# Interface substitutions in a minibinder against a Pseudomonadota inclusion body protein

The target was an inclusion body protein from Pseudomonadota.

Target sequence: MSNIVNIEMVFDTQTILNKYPSPSQNSGQPTGIAHQDVYMVAESRFVTGGQASADLAVKAEVDDVIRWRALSLSSNVSQSVIVYKIQKFSGSQVTSIPVPTESRPWVPIPNQNADKVVDPLNYTAQQIPNYYLGCNVTDTGTENYQVWFYITEQVSGNQVKTLGYFYWDPVIQVS

Starting binder sequence: MSRQMEQVIAILKKIAEENPKATKEELKKLFLKEAEKYNMPTETDFFKWLLDQALDEVEELRK

A model of the two together, with the target as the first chain:
Amino acid sequence: MSNIVNIEMVFDTQTILNKYPSPSQNSGQPTGIAHQDVYMVAESRFVTGGQASADLAVKAEVDDVIRWRALSLSSNVSQSVIVYKIQKFSGSQVTSIPVPTESRPWVPIPNQNADKVVDPLNYTAQQIPNYYLGCNVTDTGTENYQVWFYITEQVSGNQVKTLGYFYWDPVIQVS
Amino acid sequence: MSRQMEQVIAILKKIAEENPKATKEELKKLFLKEAEKYNMPTETDFFKWLLDQALDEVEELRK
Repeated sequence: MSNIVNIEMVFDTQTILNKYPSPSQNSGQPTGIAHQDVYMVAESRFVTGGQASADLAVKAEVDDVIRWRALSLSSNVSQSVIVYKIQKFSGSQVTSIPVPTESRPWVPIPNQNADKVVDPLNYTAQQIPNYYLGCNVTDTGTENYQVWFYITEQVSGNQVKTLGYFYWDPVIQVS
Repeated sequence: MSRQMEQVIAILKKIAEENPKATKEELKKLFLKEAEKYNMPTETDFFKWLLDQALDEVEELRK
């Protein structure tokens, strides 16, 4: 049975914006960033190095599945990040081309009590969209790849503005 | 700057040092041959754009 390797990518979006104040407005020509402000995590059983870093190394085998998700560290929940492309830059082609995918799992969401206080021990299951890029592992080797993403900022209720397009360049090793 | 852009610039600098009379177009051709060793995606529009940026930077350094 193949494994699913889930990689959560955590972006310090405000620090990225501070370091790159004039980012690309062209999704085909994103601004390359350094590795200090993205943190990648996976289940420890899959990690061979670099847990919680931009250079996470995971072990995987041919026919395993890899899924990348993204989360912004915005303290005001005003910034979001969307990864829109993952592609090889150099080295071995070890995965199929990752594709954008959305599932709608049922997730427990805590309810409010009569005083409008959230009760974390009382929940209702709700379908929540889960967006990721997914691929299959197809070969062994080392792939230097790029993660292309954009950062948005909520201006008002449903008004969201794209601030710029970026990429950074982690590595994956398949043995 | 991304790690991959730094790599492209470093390779171009080495090629320029080994070929001090090479033109920009000659450096580009030499780099594309070297890029095959790294399995770089030389046919993509993004790579072509990135290589042109790196060539401009190396040419500025040679002045």

All structures and binding changes described here were computed by structure prediction, and none was measured.

## The binder's N-terminus and helix 3

S2H, in the binder's N-terminal loop, was a large predicted loss for binding. Ser2 had rested against target Gly32 and Tyr167 and hydrogen-bonded to Tyr167 and Asp169. The mutant could not be placed reliably, but an imidazole ring may have been too bulky to reproduce the bonds of a small hydroxyl. The starting design remained the running best.

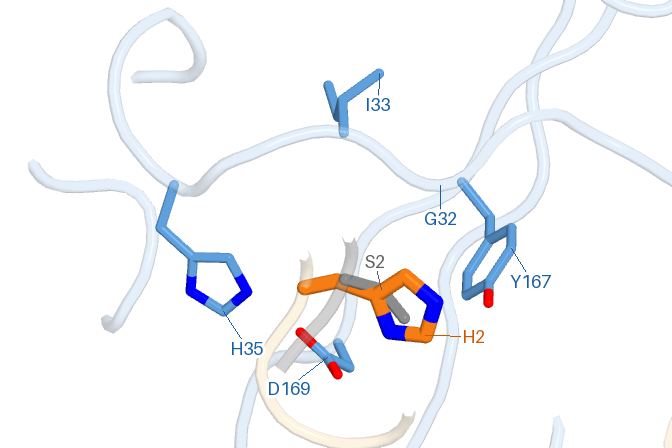
S2H beside target Gly32, Tyr167 and Asp169, with the old side chain in gray, the new one in orange and target residues in blue. Dashes in these pictures mark polar contacts in a single prediction; the discussion ignores those that don't recur across predictions.

With Q4Y in helix 1 and F47M in helix 3, the binder was predicted to bind much less strongly. Gln4 had contacted target Phe89 and hydrogen-bonded to Gln146 and the Tyr145 backbone, while its own backbone bonded to Asp169. Binder Phe47 had also leaned on Phe89. No dependable complex emerged, and the effects of replacing the amide and removing the ring could not be separated.

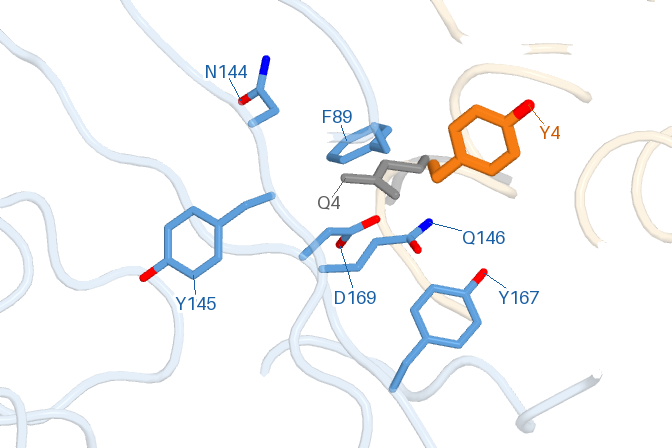
Q4Y among target Phe89, Tyr145, Gln146 and Asp169.

It seemed that F46L, in helix 3, left predicted affinity far lower. The binder's Phe46 ring had nestled among target Gln29, Pro30, Trp148 and Tyr167. Leucine preserved hydrophobicity, yet the mutant's binding mode was uncertain, suggesting that this patch of proline and aromatic rings favored a broad, flat partner.

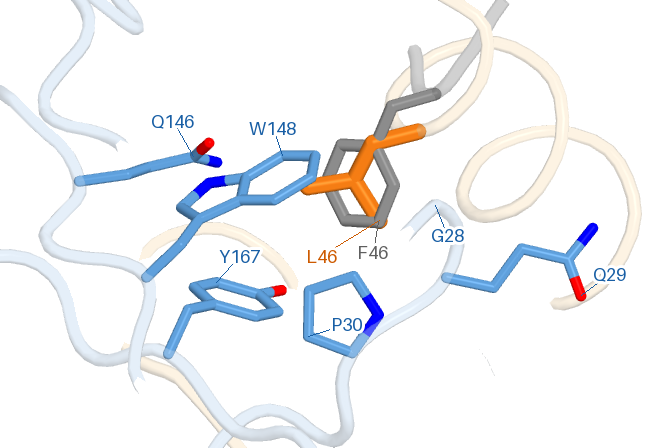
F46L with target Gln29, Pro30, Trp148 and Tyr167.

R3M, at the start of helix 1, was a large loss for modelled binding. Arg3 had formed a salt bridge with target Asp55 and had both packed against and hydrogen-bonded to His35. Methionine offered a long, flexible chain without the charged guanidinium group, whose absence plausibly explained why no clear binding mode was found.

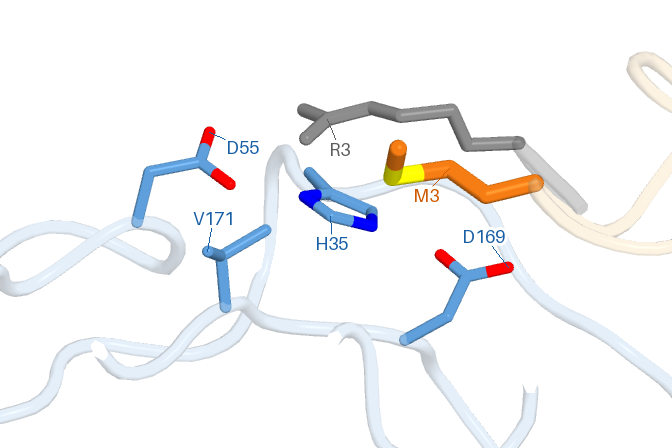
R3M laid onto the earlier design's pose, near target His35, Asp55 and Asp169.

When M1L and Q4E were introduced together, the binder was expected to bind much more weakly. The terminal Met1 had only grazed target Tyr20, Gly32, Ile33 and Ala34, whereas Gln4 had lain against Asp169. A glutamate there could have been repelled by that carboxylate, although the complex was poorly defined and neither substitution was tested alone.

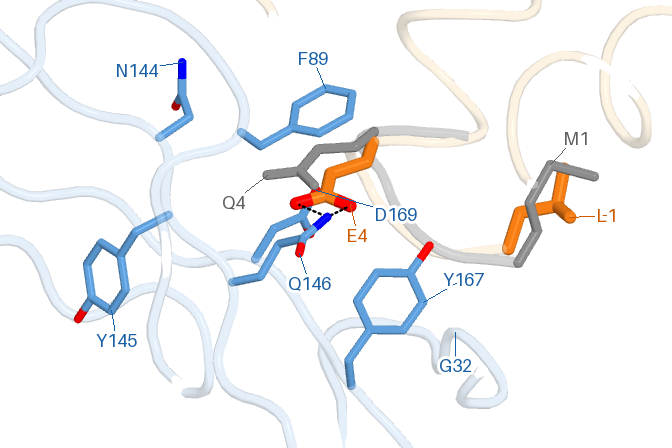
Q4E and M1L with target Gly32, Phe89, Gln146 and Asp169.

F47Y, in helix 3, appeared to lower computed affinity. Binder Phe47 had packed against target Phe89, and tyrosine differed only by a hydroxyl. That polar group may have been hard to accommodate in a nonpolar contact, but the mutant's placement was too uncertain to show this.

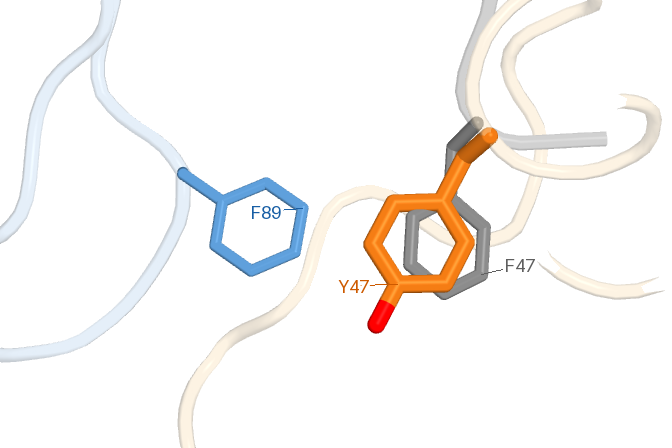
F47Y next to target Phe89.

S2W was a large loss for predicted binding. The largest side chain replaced a serine that had fitted against target Gly32 and Tyr167 and bonded to Asp169, and no trustworthy arrangement resulted. As with histidine, the likely difficulty was too much bulk combined with loss of the hydroxyl. The starting design was still the running best.

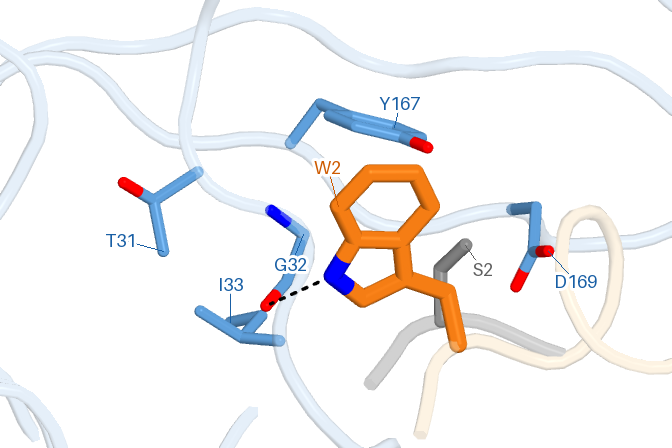
S2W near target Thr31, Gly32, Ile33, Tyr167 and Asp169.

## The target surface around Gln146 and Asp169

With Q4S and M40L, the binder was predicted to bind about as strongly as before. Ser4 retained contact with target Phe89 and hydrogen-bonded to Gln146 and Asp169, although the bond to the Tyr145 backbone disappeared. Leu40, in the loop after helix 2, kept methionine's contact with target Phe89 and also reached Ser90, while binder Phe46 lost touch with target Gln29. A short polar residue thus seemed adequate at position 4 in this pairing, which was not carried forward.

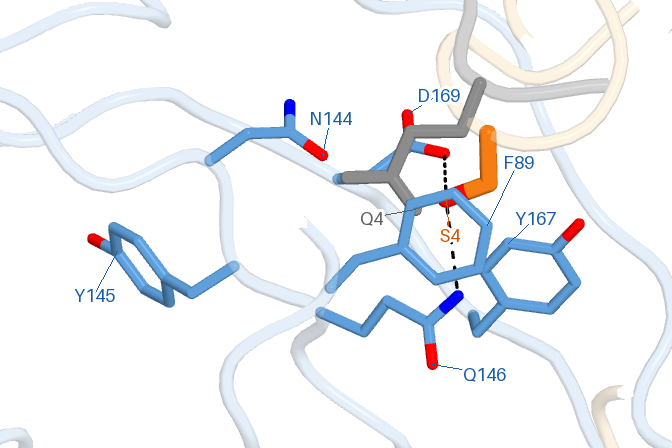
Q4S among target Phe89, Tyr145, Gln146 and Asp169.

F46L combined with W49V appeared to leave modelled affinity far lower. Both substitutions removed rings from helix 3: Phe46 had covered the target patch around Pro30 and Trp148, and Trp49 had rested on target Gln29. The new contacts could not be assigned. Because F46L alone had already been very damaging, this mutant said little about W49V.

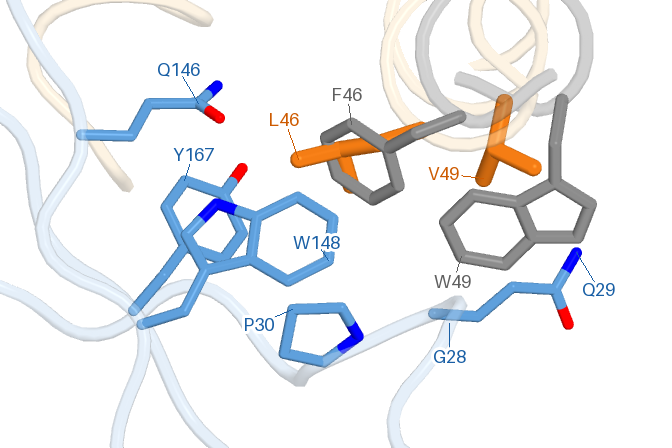
F46L and W49V with target Gln29, Pro30, Trp148 and Tyr167.

Q4M was a predicted loss for binding. Methionine roughly matched glutamine in size but lacked the amide for bonding to target Gln146 and the Tyr145 backbone. Although no reliable structure was obtained, this single substitution suggested that filling the space at binder position 4 was insufficient without polar contacts.

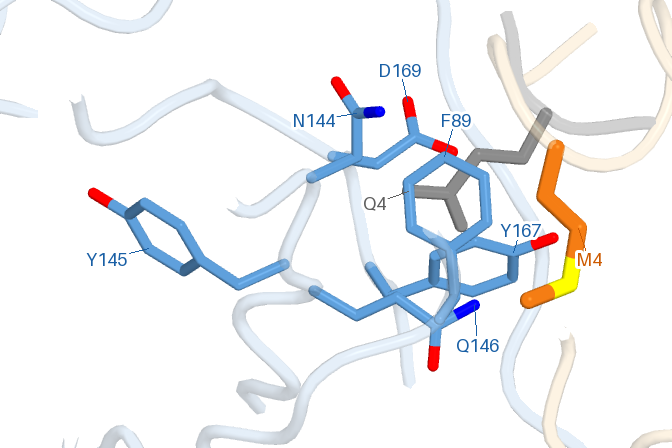
Q4M beside target Phe89, Tyr145, Gln146 and Asp169.

Carrying F46N, the binder was expected to bind far less strongly. A small polar amide replaced the ring that had lain against target Pro30, Trp148 and Tyr167, and the binder's position became uncertain. With both leucine and asparagine faring badly, the size and aromatic face of Phe46 looked important.

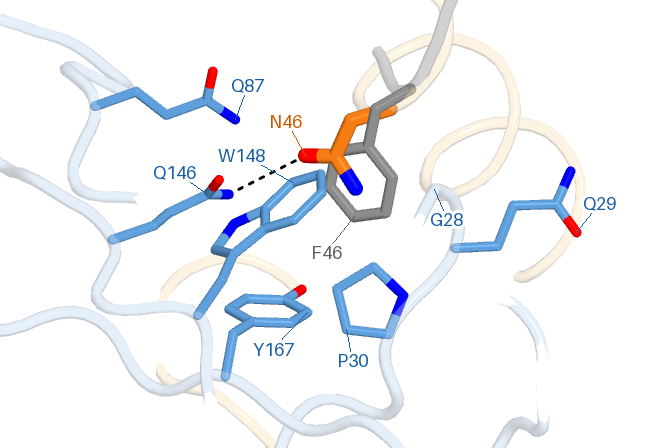
F46N near target Pro30, Gln87, Trp148 and Tyr167.

It seemed that R3L together with Y38Q left predicted affinity much lower. Leucine could not replace the salt bridge from binder Arg3 to target Asp55. Tyr38, in helix 2, had bonded to target Gly91 only through the two backbones, which glutamine could in principle also do. The earlier R3M result made the missing arginine a plausible cause, but the complex was unresolved and a contribution from Y38Q remained possible.

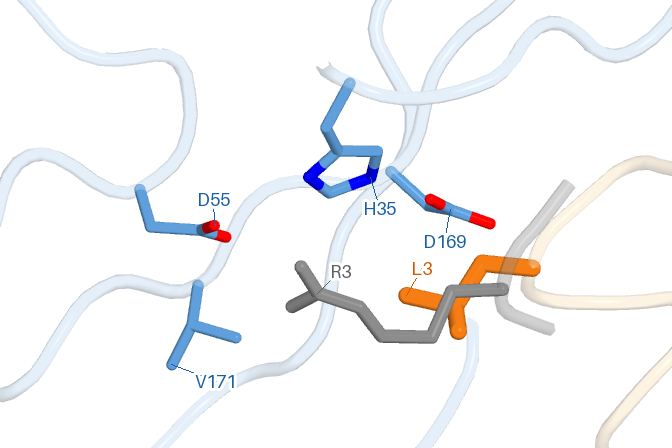
R3L laid onto the earlier design's pose, with target His35, Asp55 and Asp169.

Q4N with L50F was a gain for predicted binding. Asn4 kept the contacts with target Phe89, Gln146 and Asp169, and hydrogen-bonded to Asn144 in place of the Tyr145 backbone. In helix 3, Leu50 had only brushed target Tyr167, whereas Phe50 packed against Phe89. Binder Phe46 also exchanged its contact with target Gln29 for one with Gln146. The shorter amide, the added ring or both could have been responsible, and this double mutant became the running best.

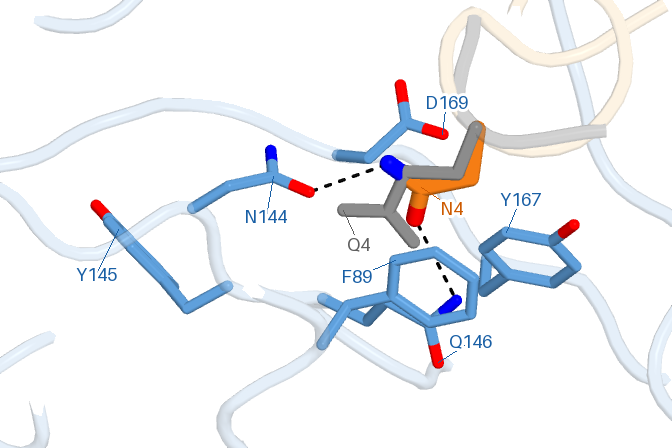
Q4N among target Phe89, Asn144, Gln146 and Asp169.

## Helix 3 and the binder loop beside target Phe89

When F47D was added to the new running best, it was predicted to bind much less strongly. Binder Phe47 had been one of the nonpolar side chains gathered around target Phe89. Aspartate removed that surface and introduced a charge that would probably be costly to bury, and no convincing complex was found. Together with F47Y, this pointed to a preference for a wholly nonpolar ring.

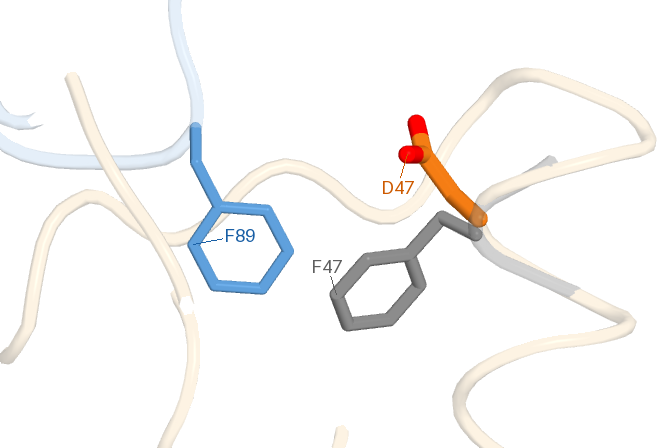
F47D laid onto the earlier design's pose, beside target Phe89.

F50I appeared to leave computed affinity lower. Where binder Phe50 had pressed against target Phe89, Ile50 made only glancing contact with Phe89, Gln146 and Tyr167, and binder Phe46 regained its contact with target Gln29. The shorter, branched side chain probably could not span the gap. This supported a role for the ring at position 50, which was retained, without establishing what Q4N had contributed.

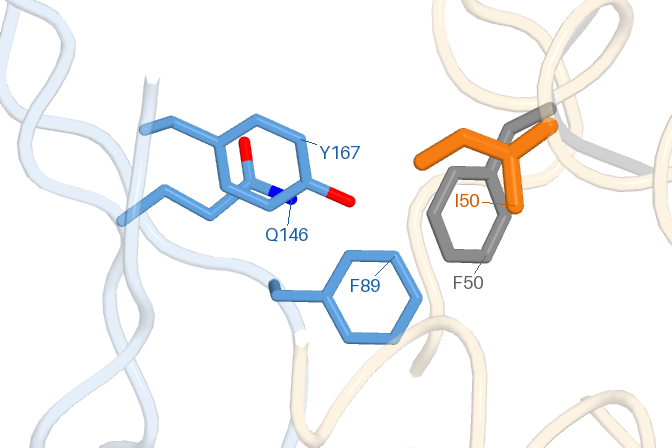
F50I with target Phe89, Gln146 and Tyr167.

P41N, in the loop between helices 2 and 3, was a large gain for predicted binding. Pro41 had simply rested against target Phe89. Asn41 preserved that contact, hydrogen-bonded to the backbone of target Lys88 and paired its own backbone with that of Phe89. Nearby, binder Asn39 gained a contact with target Gly91.

Proline has no backbone amide hydrogen to donate, whereas asparagine supplies one along with a polar side chain. The substitution therefore probably let the loop satisfy free bonding groups along the target strand. It joined Q4N and L50F in the running best.

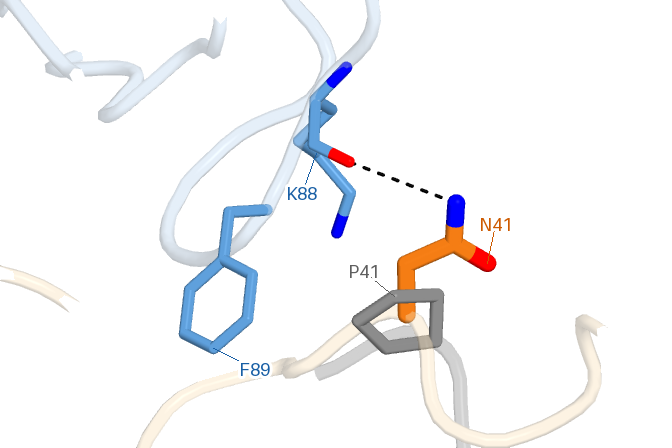
P41N alongside target Lys88 and Phe89.

## Contacts with the target's loops

With R3M, this running best was expected to bind far more weakly. Arg3 had lain against target His35, formed the salt bridge with Asp55 and bonded through its backbone to Asp169. In the mutant the binder shifted, leaving Met3 with only a backbone hydrogen bond to target Ser90.

Binder Ser2 also left target Gly32 and Tyr167 for Ser90, while binder Met5 took up contacts with Tyr167 and Asp169. Arginine thus appeared to hold the N-terminus in register, even with Asn41 present, and it was kept.

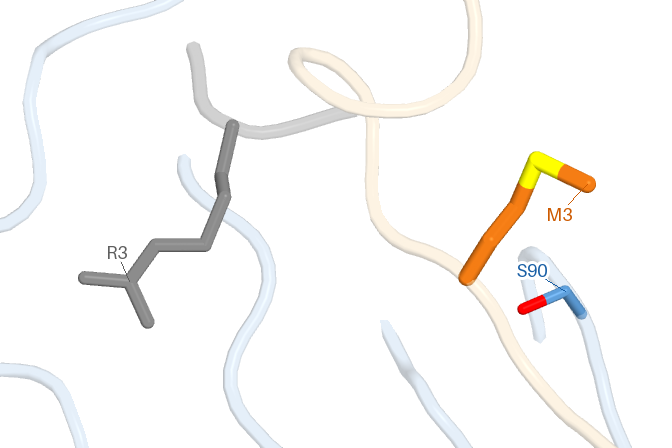
R3M near target Ser90, with the old binder laid onto the new pose.

It seemed that Y38N, at the end of helix 2, lowered modelled affinity. Asn38 kept the backbone-to-backbone hydrogen bond with target Gly91, so contacts at this position did not explain the result. Binder Asn41 did lose its packing against target Phe89, which hinted that tyrosine helped to position the adjoining loop. Tyr38 was retained.

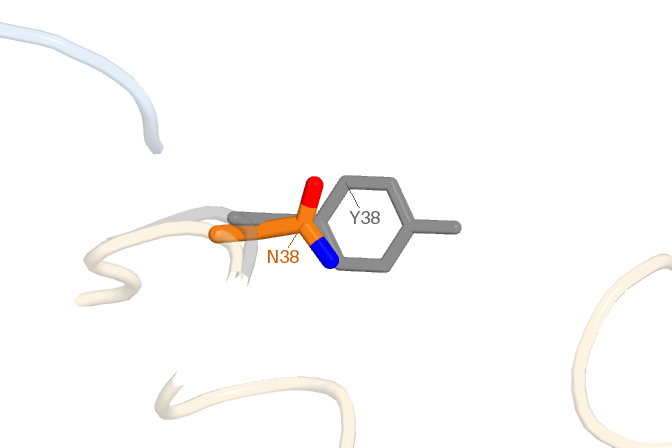
Y38N, with no target residue close enough to be drawn.

F46L, now made in the running best, was again a large predicted loss for binding. Binder Phe46 had contacted target Pro30, Gln146, Trp148 and Tyr167, and with leucine the complex could no longer be modelled with confidence. The contacts added around target Phe89 apparently did not compensate for the missing ring.

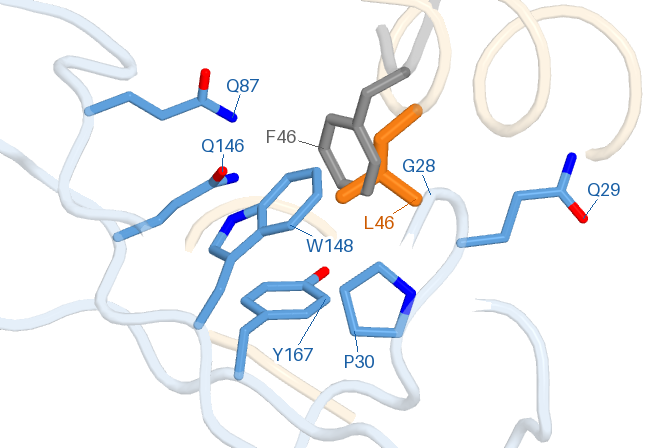
F46L among target Pro30, Gln146, Trp148 and Tyr167.

## The whole interface

The best design overall carried Q4N, P41N and L50F. Its interface was modelled with confidence, and it was predicted to bind far more strongly than the starting design.

Final binder sequence: MSRNMEQVIAILKKIAEENPKATKEELKKLFLKEAEKYNMNTETDFFKWFLDQALDEVEELRK

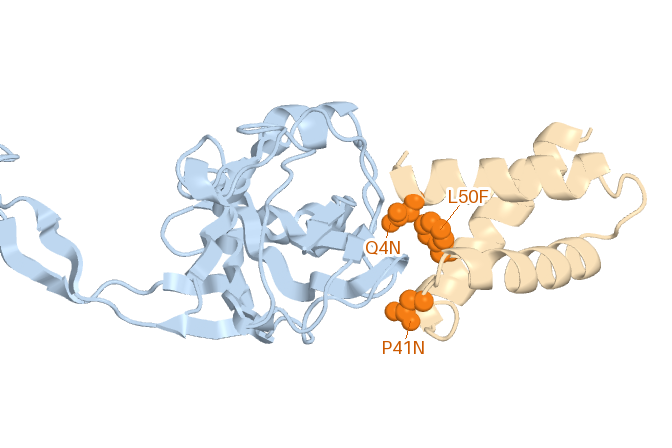
The final complex, with the target in pale blue, the binder in pale orange and side chains that differ from the start as orange spheres.

At the binder's N-terminus, the predictions favored a closely fitted polar segment: a small serine at position 2 for target Tyr167 and Asp169, arginine at position 3 for His35 and Asp55, and a neutral hydrogen-bonding side chain at position 4 for Gln146 and Asp169. Asparagine filled that last role in the best design, and glutamine and serine also appeared compatible. In the binder's loop, the predictions favored asparagine over proline at position 41, bonding to the backbone of target Lys88 and Phe89, with binder Tyr38 kept nearby. On helix 3 they favored phenylalanine at position 46, against target Pro30, Trp148 and Tyr167, and at positions 47 and 50, against Phe89.

The predictions argued against bulky rings at binder position 2, uncharged aliphatic replacements for Arg3, methionine at position 4, smaller nonaromatic residues at 46 or 50, and polar or charged groups at 47. Tyrosine and glutamate at position 4 also looked unfavorable, although each was seen only alongside a second substitution.